# Mutating a minibinder against a Bacillales peroxiredoxin

Target, peroxiredoxin from Bacillales: MSREQAPDFCLPTLNKDQTVCLHDLRGKAVLLSFWVTWCPSCQADLPKKEVFARSLDASRFAFYTINVTGREADPDRVEPFIREHGYRFPVLLDHGRSTYDAYEISSVPTSVLINPEGRIVGRYGEETPFTDVIQDLGRLLG

Starting minibinder: MVELLKKYNKYVRLYRVEDDNGKIKYRVMQSDGYSGYWTLKVSFRDLSLAKAIAELLAYEIEQEQ

Here is the predicted structure of the unmutated complex.
């Protein structure tokens, strides 16, 4: 059973003040969540991600959301959307849909769980409760 | 040894549990608020992750009220 290697990425943060690269996260479990502003399932999901993100200790695992800018009607509305909702969870901006496509994502919201060795160990669509995703993360960490 | 670390609301509690070998796990317990039964939701070695899921569970339960 071969675990697929997670495609690398280097994506800017929402404020464009930092760049986050997957290869710098080795040694940590990584949870990625792909979303767009206009998607009703994403909108219902994001408050849960906000609650989760407030509790994280980034020294042990990393959580990032990835806005699929190439699927936005207007990518310039991402920053106002985040500000207007008061969200503080991490937001990375895809280069169009390059990361989305590299991860073979077909719908949003989708979460991807990556182990400390950089291999994908789970993919979760909107039908999977986020608490189940977090339970899988917990099992990965022991 | 079992120590209550936090009561998030009447439905969700976080415990620190130490076994006879000194190994520590953090347990999140959930109740319906009425029956007196508590269900083990997770048992993690990582405190931060246990706190995160407890907060999320407490949030979700309060949305249903």
């Amino acid at each position: 059973m071969s675990r697929e290697q997670a495609p690398d990425f280097c994506l800017p943060t929402l404020n464009k003040d930092q760049t986050v690269c997957l290869h710098d996260l080795r040694g940590k479990a990584v949870l990625l969540s792909f979303w767009v502003t206009w998607c009703p399932s994403c909108q219902a999901d994001l408050p849960k991600k906000e609650v989760f993100a407030r509790s994280l200790d980034a020294s042990r695992f990393a959580f990032y959301t990835i806005n699929v800018t190439g699927r936005e009607a207007d990518p310039d509305r991402v920053e106002p959307f985040i500000r207007e909702h008061g969200y503080r969870f991490p937001v990375l901006l895809d280069h169009g849909r390059s990361t989305y496509d590299a991860y073979e994502i077909s719908s949003v919201p989708t979460s991807v769980l990556i182990n400390p060795e950089g291999r994908i160990v789970g993919r979760y669509g909107e039908e999977t409760p986020f608490t189940d995703v977090i339970q899988d993360l917990g099992r990965l960490l022991g | 040894m079992v120590e209550l670390l936090k009561k998030y609301n009447k439905y969700v509690r976080l415990y620190r549990v130490e076994d006879d070998n000194g190994k520590i796990k953090y347990r999140v317990m959930q109740s319906d608020g009425y029956s007196g039964y508590w269900t083990l939701k997770v048992s993690f070695r990582d405190l931060s992750l246990a706190k995160a899921i407890a907060e999320l569970l407490a949030y979700e339960i309060e949305q249903e009220q």

Every structure and binding effect described here is predicted by computation rather than measured.

## Asp46 to Tyr, Leu49 to Tyr, Lys51 to Met

Q: The binder's loop residue Asp46 forms a salt bridge with target Arg60. On the binder's helix, Leu49 rests against target Phe61 and Leu137, while Lys51 grazes target Ser55. Is binding gained or reduced with these mutations?

A: Reduced, the prediction says, and no reliable pose emerges. Tyrosine may be too bulky at 49, though the mutations cannot be separated. The starting design remains the current lead.

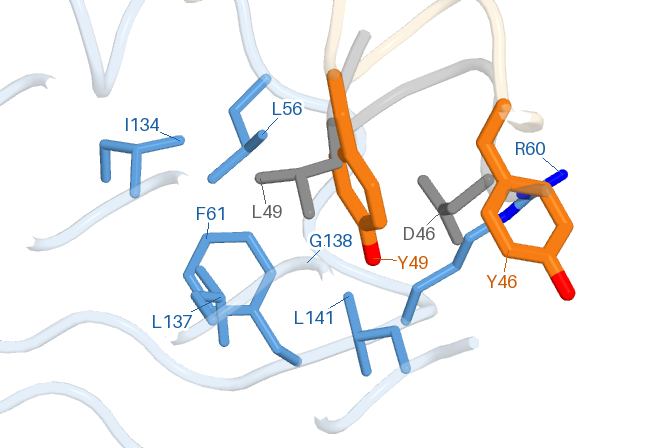
Leu49 to Tyr and Asp46 to Tyr near target Arg60, Phe61 and Leu137, with old side chains gray, new ones orange and target residues blue. These views use one predicted model apiece and draw its polar contacts as dashes; the discussion ignores those that don't recur across predictions.

## Ile24 to Val

Q: Ile24, on a binder strand, has no lasting target contact. With valine there, is binding tightened or loosened?

A: Seemingly neither, as modelled. Valine also stays clear of the target, which probably explains why, and is not kept.

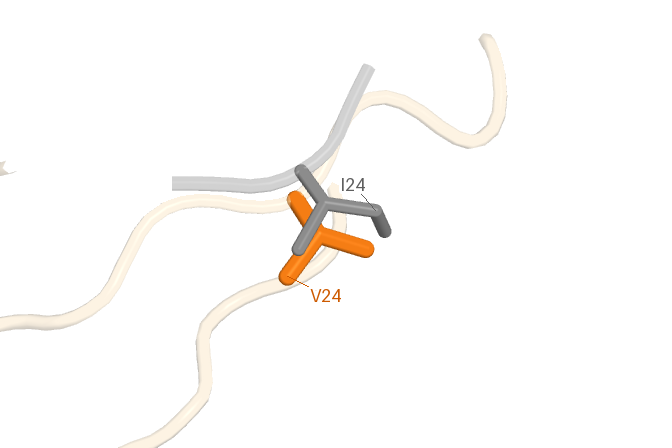
Ile24 to Val, with no target residue near enough to draw.

## Asp46 to Tyr, Leu49 to Val, Leu56 to Ile

Q: Binder Asp46 pairs with target Arg60, and Leu49 meets target Phe61 and Leu137. The helix's Leu56 nestles among target Lys48, Val51, Phe130 and Thr131. Do these mutations weaken or strengthen binding?

A: Neither; predicted binding is steady, so the lead stands. Tyr46 lies against target Arg60 and Leu141, hydrogen bonding to the latter's backbone, which may offset the lost salt bridge. Val49 meets target Phe61 and Gly138, and Ile56, still hydrophobic, keeps leucine's partners.

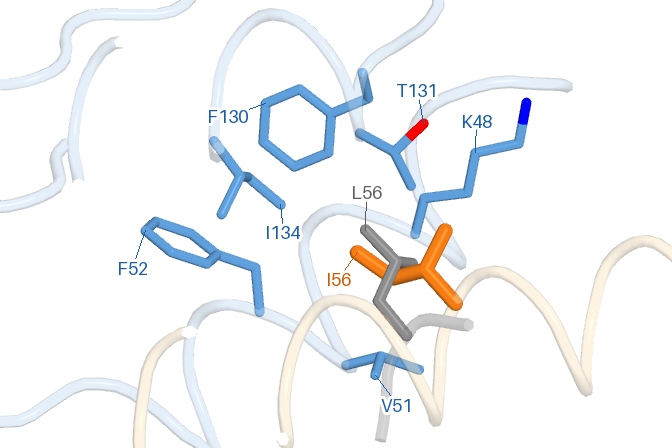
Leu56 to Ile among target Lys48, Val51, Phe130 and Thr131.

## Leu49 to Asp, Leu56 to Val, Glu60 to Gln

Q: Both binder leucines cover largely nonpolar surface, and the helix's Glu60 forms a salt bridge with target Lys48. What happens to binding in this variant?

A: It likely goes down sharply, with no dependable pose predicted, and the design is dropped. Burying aspartate's charge beside target Phe61 and Leu137 is plausibly costly; shortening 56 and neutralizing 60 may contribute.

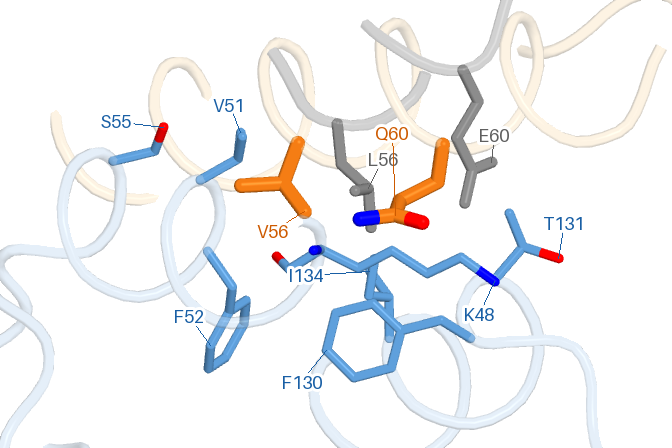
Leu56 to Val and Glu60 to Gln near target Lys48, Val51 and Phe130.

## Arg45 to Asn, Lys51 to Glu, Glu60 to Met

Q: The binder's loop residue Arg45 touches the target's terminal Gly142, Lys51 skims target Ser55, and Glu60 pairs with target Lys48. Is binding gained or reduced?

A: Reduced, by prediction, so the lead holds. The pose is uncertain, but removing charges that complement target Lys48 and possibly the chain's terminus could be responsible.

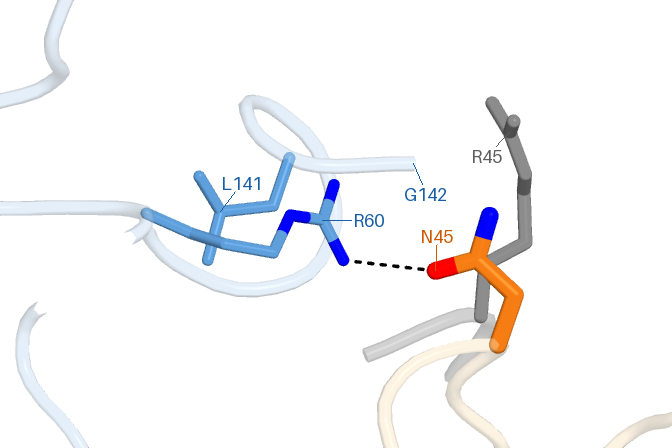
Arg45 to Asn near target Arg60, Leu141 and Gly142.

## Val42 to Ile, Ala52 to Thr, Glu55 to Lys

Q: Val42, on the binder's fourth strand, contacts target Gln135. On its helix, Ala52 meets target Phe52, and Glu55 brushes target Val51 and Ser55. Is binding tightened or loosened?

A: Loosened, by the look of the prediction, which settles on no clear pose. Larger side chains at 42 and 52 may crowd the interface. None of the mutations is kept.

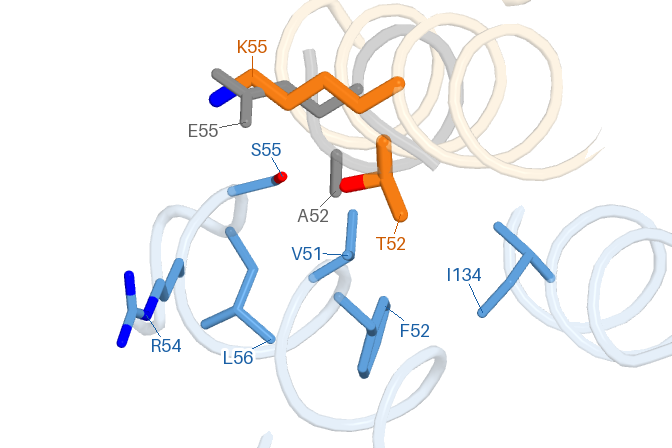
Ala52 to Thr and Glu55 to Lys near target Val51, Phe52 and Ser55.

## Phe44 to Leu

Q: Phe44, on the same binder strand, lies against target Gly138. Does leucine weaken or strengthen binding?

A: It strengthens predicted binding, and this becomes the current lead. Leu44 only grazes target Gln135 and Gly138, but binder Arg45 gains a hydrogen bond to the backbone of target Gly142, and binder Tyr59 reaches target Pro47. Removing the ring may let the binder settle better.

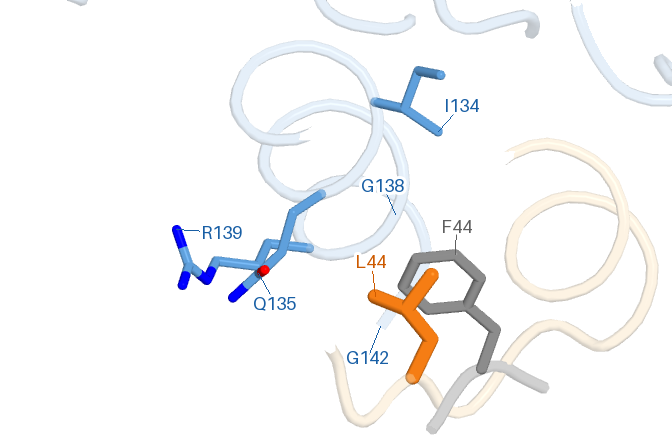
Phe44 to Leu near target Gln135 and Gly138.

## Val42 to Ala, Asp46 to Gln, Ser48 to Glu

Q: Binder Val42 touches target Gln135. Asp46 pairs with target Arg60 and now contacts Phe61 and Leu141, while Ser48, early in the helix, skims target Ser55, Asp57, Arg60 and Phe61. What happens to binding?

A: It likely goes up in the model, and all three mutations enter the current lead. Gln46 trades the salt bridge for hydrogen bonds to the backbones of target Gly138 and Gly142, while Arg45 loses its own; Glu48 contributes little contact. Ala42 still meets target Gln135, which gains a hydrogen bond from binder Lys41's backbone and contact with binder Ile53. Alanine may allow a closer approach, though credit cannot be assigned.

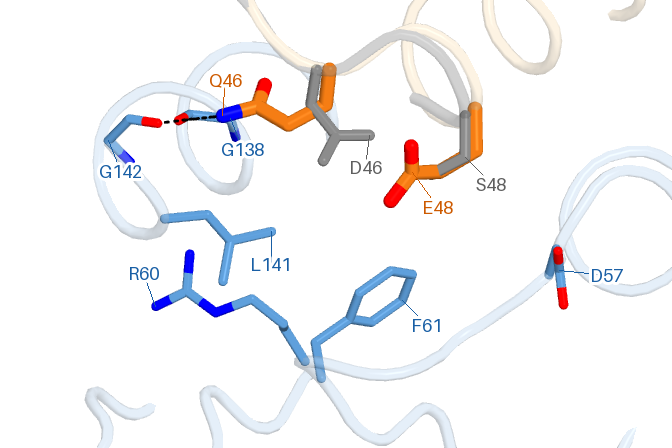
Asp46 to Gln and Ser48 to Glu near target Asp57, Arg60, Gly138 and Gly142.

## Glu55 to Ala

Q: Binder Glu55 only brushes target Val51 and Ser55. Is binding gained or reduced with alanine?

A: Neither; the prediction is essentially unchanged, as is the lead. Ala55 makes equally faint contact, suggesting a peripheral position. Binder Glu48 nears the like-charged target Asp57 without evident cost.

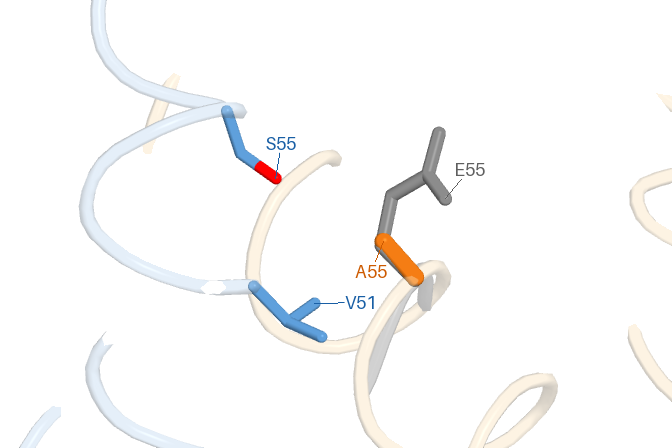
Glu55 to Ala beside target Val51 and Ser55.

## Lys51 to Arg, Tyr59 to Trp, Glu62 to Asp

Q: On the binder's helix, Tyr59 covers target Pro47 and Val51, whereas Lys51 and Glu62 lack persistent contacts. Is binding tightened or loosened?

A: Tightened, by the look of the model, and all three pass into the current lead. Trp59 keeps the same partners; Arg51 and Asp62 stay off the target. The broader ring may cover this nonpolar patch better, but it is not tested alone.

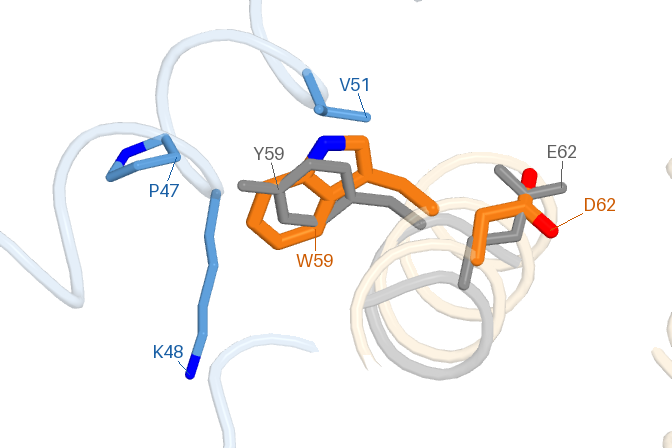
Tyr59 to Trp and Glu62 to Asp near target Pro47, Lys48 and Val51.

## Ala42 to Ile

Q: Binder Ala42 sits against target Gln135. Does isoleucine weaken or strengthen binding?

A: It greatly weakens predicted binding and is discarded. Ile42 still touches target Gln135, but that residue loses its hydrogen bond with binder Lys41 and its contact with binder Ile53. The branched side chain probably props the strand away.

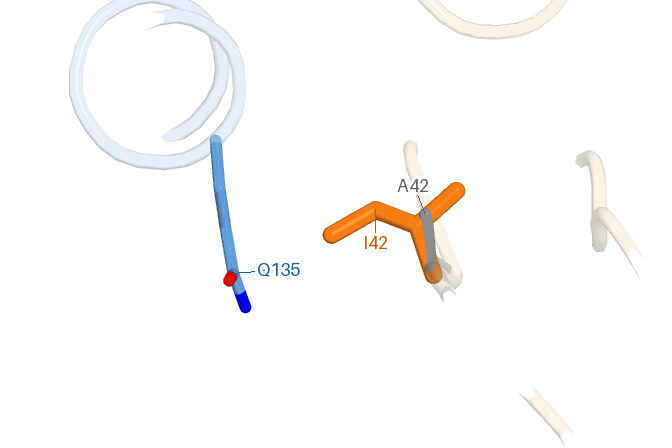
Ala42 to Ile beside target Gln135.

## Lys41 to Asp, Ala42 to Ser, Glu60 to Tyr

Q: Binder Lys41's backbone hydrogen bonds to target Gln135, Ala42 rests on that residue, and Glu60 pairs with target Lys48. What happens to binding?

A: It likely goes down, by computation, leaving the lead in place. Ser42 keeps its contact, but Asp41 scarcely reaches target Gln135, binder Ile53 parts from it, and Tyr60 finds no steady partner. Losses at either site could be responsible.

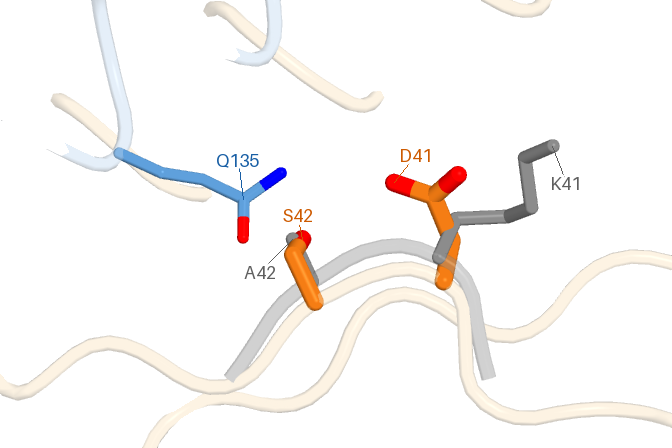
Ala42 to Ser and Lys41 to Asp beside target Gln135.

## Lys41 to Gln, Leu49 to Val, Leu56 to Glu

Q: Binder Lys41 bonds to target Gln135, Leu49 contacts target Phe61, Ile134 and Leu137, and Leu56 occupies the patch around target Val51 and Phe130. Is binding gained or reduced?

A: Greatly reduced, in the prediction, so the lead stays. Gln41 retains the backbone bond, and Val49 shifts to target Ile134 and Gly138. Glu56 hydrogen bonds to target Phe52's backbone but puts charge among hydrophobic residues. That is the likeliest cause, since Val49 was tolerated earlier.

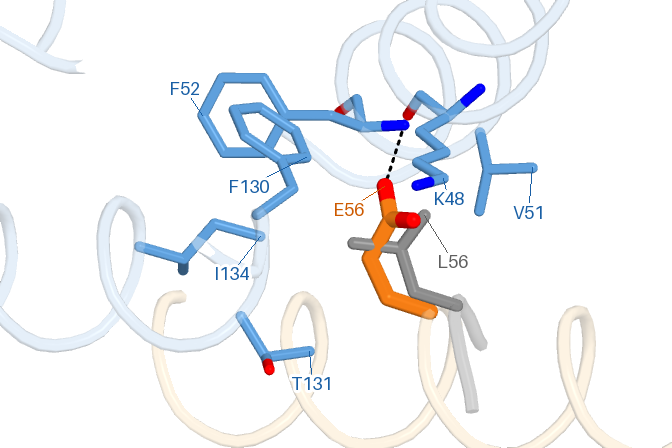
Leu56 to Glu among target Val51, Phe52, Phe130 and Ile134.

## Leu44 to Arg, Ile53 to His, Leu56 to Ser

Q: Binder Leu44 now rests on target Gln135, the helix's Ile53 spans target Thr131, Ile134 and Gln135, and Leu56 reaches target Val51 and Phe130. Is binding tightened or loosened?

A: Much loosened, by the look of the prediction, with no trustworthy pose. Polar replacements probably strip away central hydrophobic packing. The design is set aside.

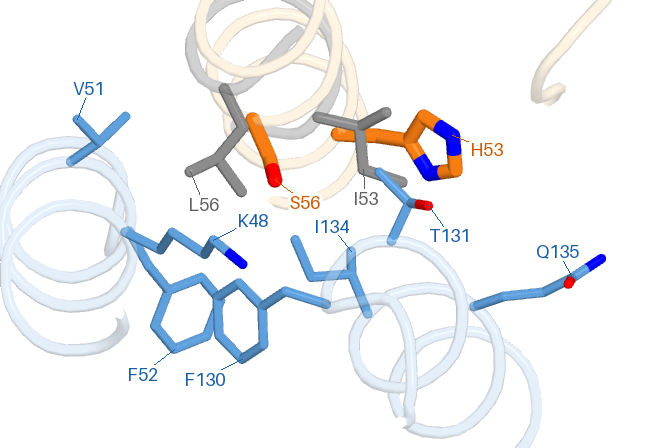
Leu56 to Ser and Ile53 to His near target Phe130, Thr131, Ile134 and Gln135.

## Gln46 to Ile, Leu57 to Tyr, Glu60 to Gln

Q: Binder Gln46 hydrogen bonds to target Gly138 and Gly142, the helix's Leu57 touches target Thr131, and Glu60 pairs with target Lys48. Do these mutations weaken or strengthen binding?

A: Neither; modelled binding is steady, and the lead is retained. Ile46 keeps only contact with target Leu141, and Gln60 disengages. Tyr57 adds a hydrogen bond to target Thr131, which may compensate.

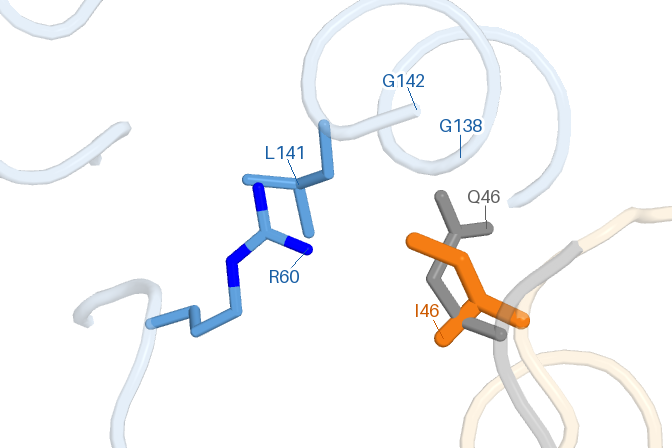
Gln46 to Ile near target Gly138, Leu141 and Gly142.

## Glu48 to Asp, Leu56 to Lys, Leu57 to Ile

Q: Binder Glu48 grazes the target's Leu56. The binder's own Leu56 sits against target Lys48, Val51, Phe130 and Thr131, and its Leu57 also meets Thr131. What happens to binding?

A: It likely goes down steeply, with no convincing pose predicted, and nothing is kept. The other mutations are conservative, so suspicion falls on Lys56, a positive charge in a nonpolar patch beside target Lys48.

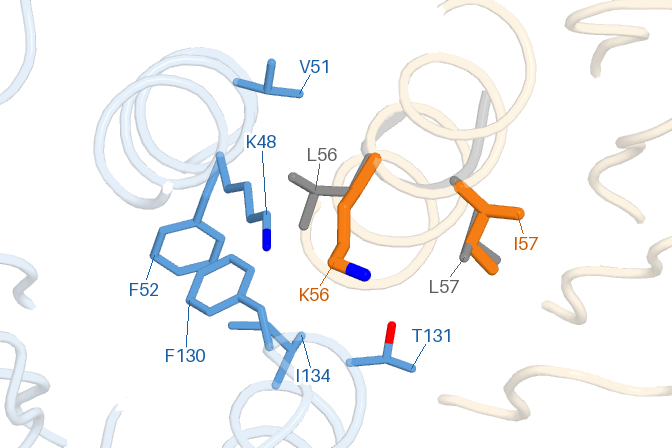
Leu56 to Lys and Leu57 to Ile near target Lys48, Phe130 and Thr131.

## Leu44 to Phe

Q: Binder Leu44 leans on target Gln135. Is binding gained or reduced with phenylalanine restored?

A: Reduced, as predicted here, so leucine stays. Phe44 contacts target Ile134 and Gln135, but binder Ile53 loses target Gln135 and binder Leu56 loses target Phe130. The ring seems to disturb the helix's seating.

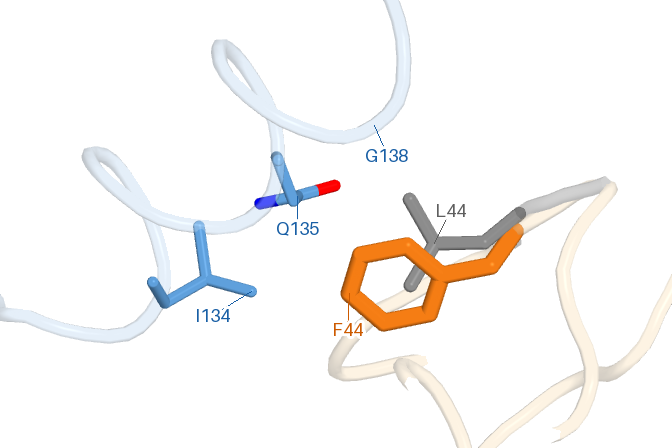
Leu44 to Phe near target Ile134, Gln135 and Gly138.

## What this target wants from a binder

The best design is the lead that introduced Trp59, also carrying Ala42, Leu44, Gln46, Glu48, Arg51 and Asp62. It is predicted to bind far better than the start, with a confidently modelled interface.

Final sequence: MVELLKKYNKYVRLYRVEDDNGKIKYRVMQSDGYSGYWTLKASLRQLELARAIAELLAWEIDQEQ

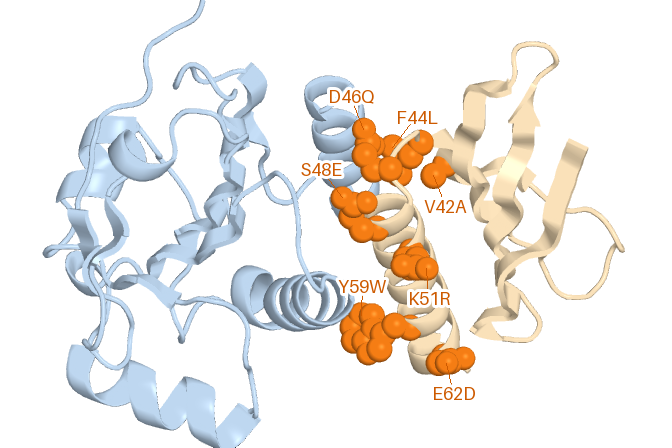
The final complex, with the target pale blue, the binder pale orange and side chains that differ from the start as orange spheres.

The predictions favor a hydrophobic face on the binder's helix: Leu49 against target Phe61, Ile134 and Leu137; small Ala52 against Phe52; Ile53 and Leu57 against Thr131; and Leu56 against Val51 and Phe130. A broad aromatic at 59 appears to suit target Pro47 and Val51.

On the binder's strand, they favor alanine at 42 and leucine at 44, apparently leaving room for Lys41's backbone to bond with target Gln135. Binder Gln46, bonding to the target's final backbone stretch, and Glu60, paired with target Lys48, add polar contacts that seem more replaceable.

They disfavor isoleucine at 42 and phenylalanine at 44. Judging from combined mutations, charged or polar residues at binder positions 49, 53 and 56 are also best avoided.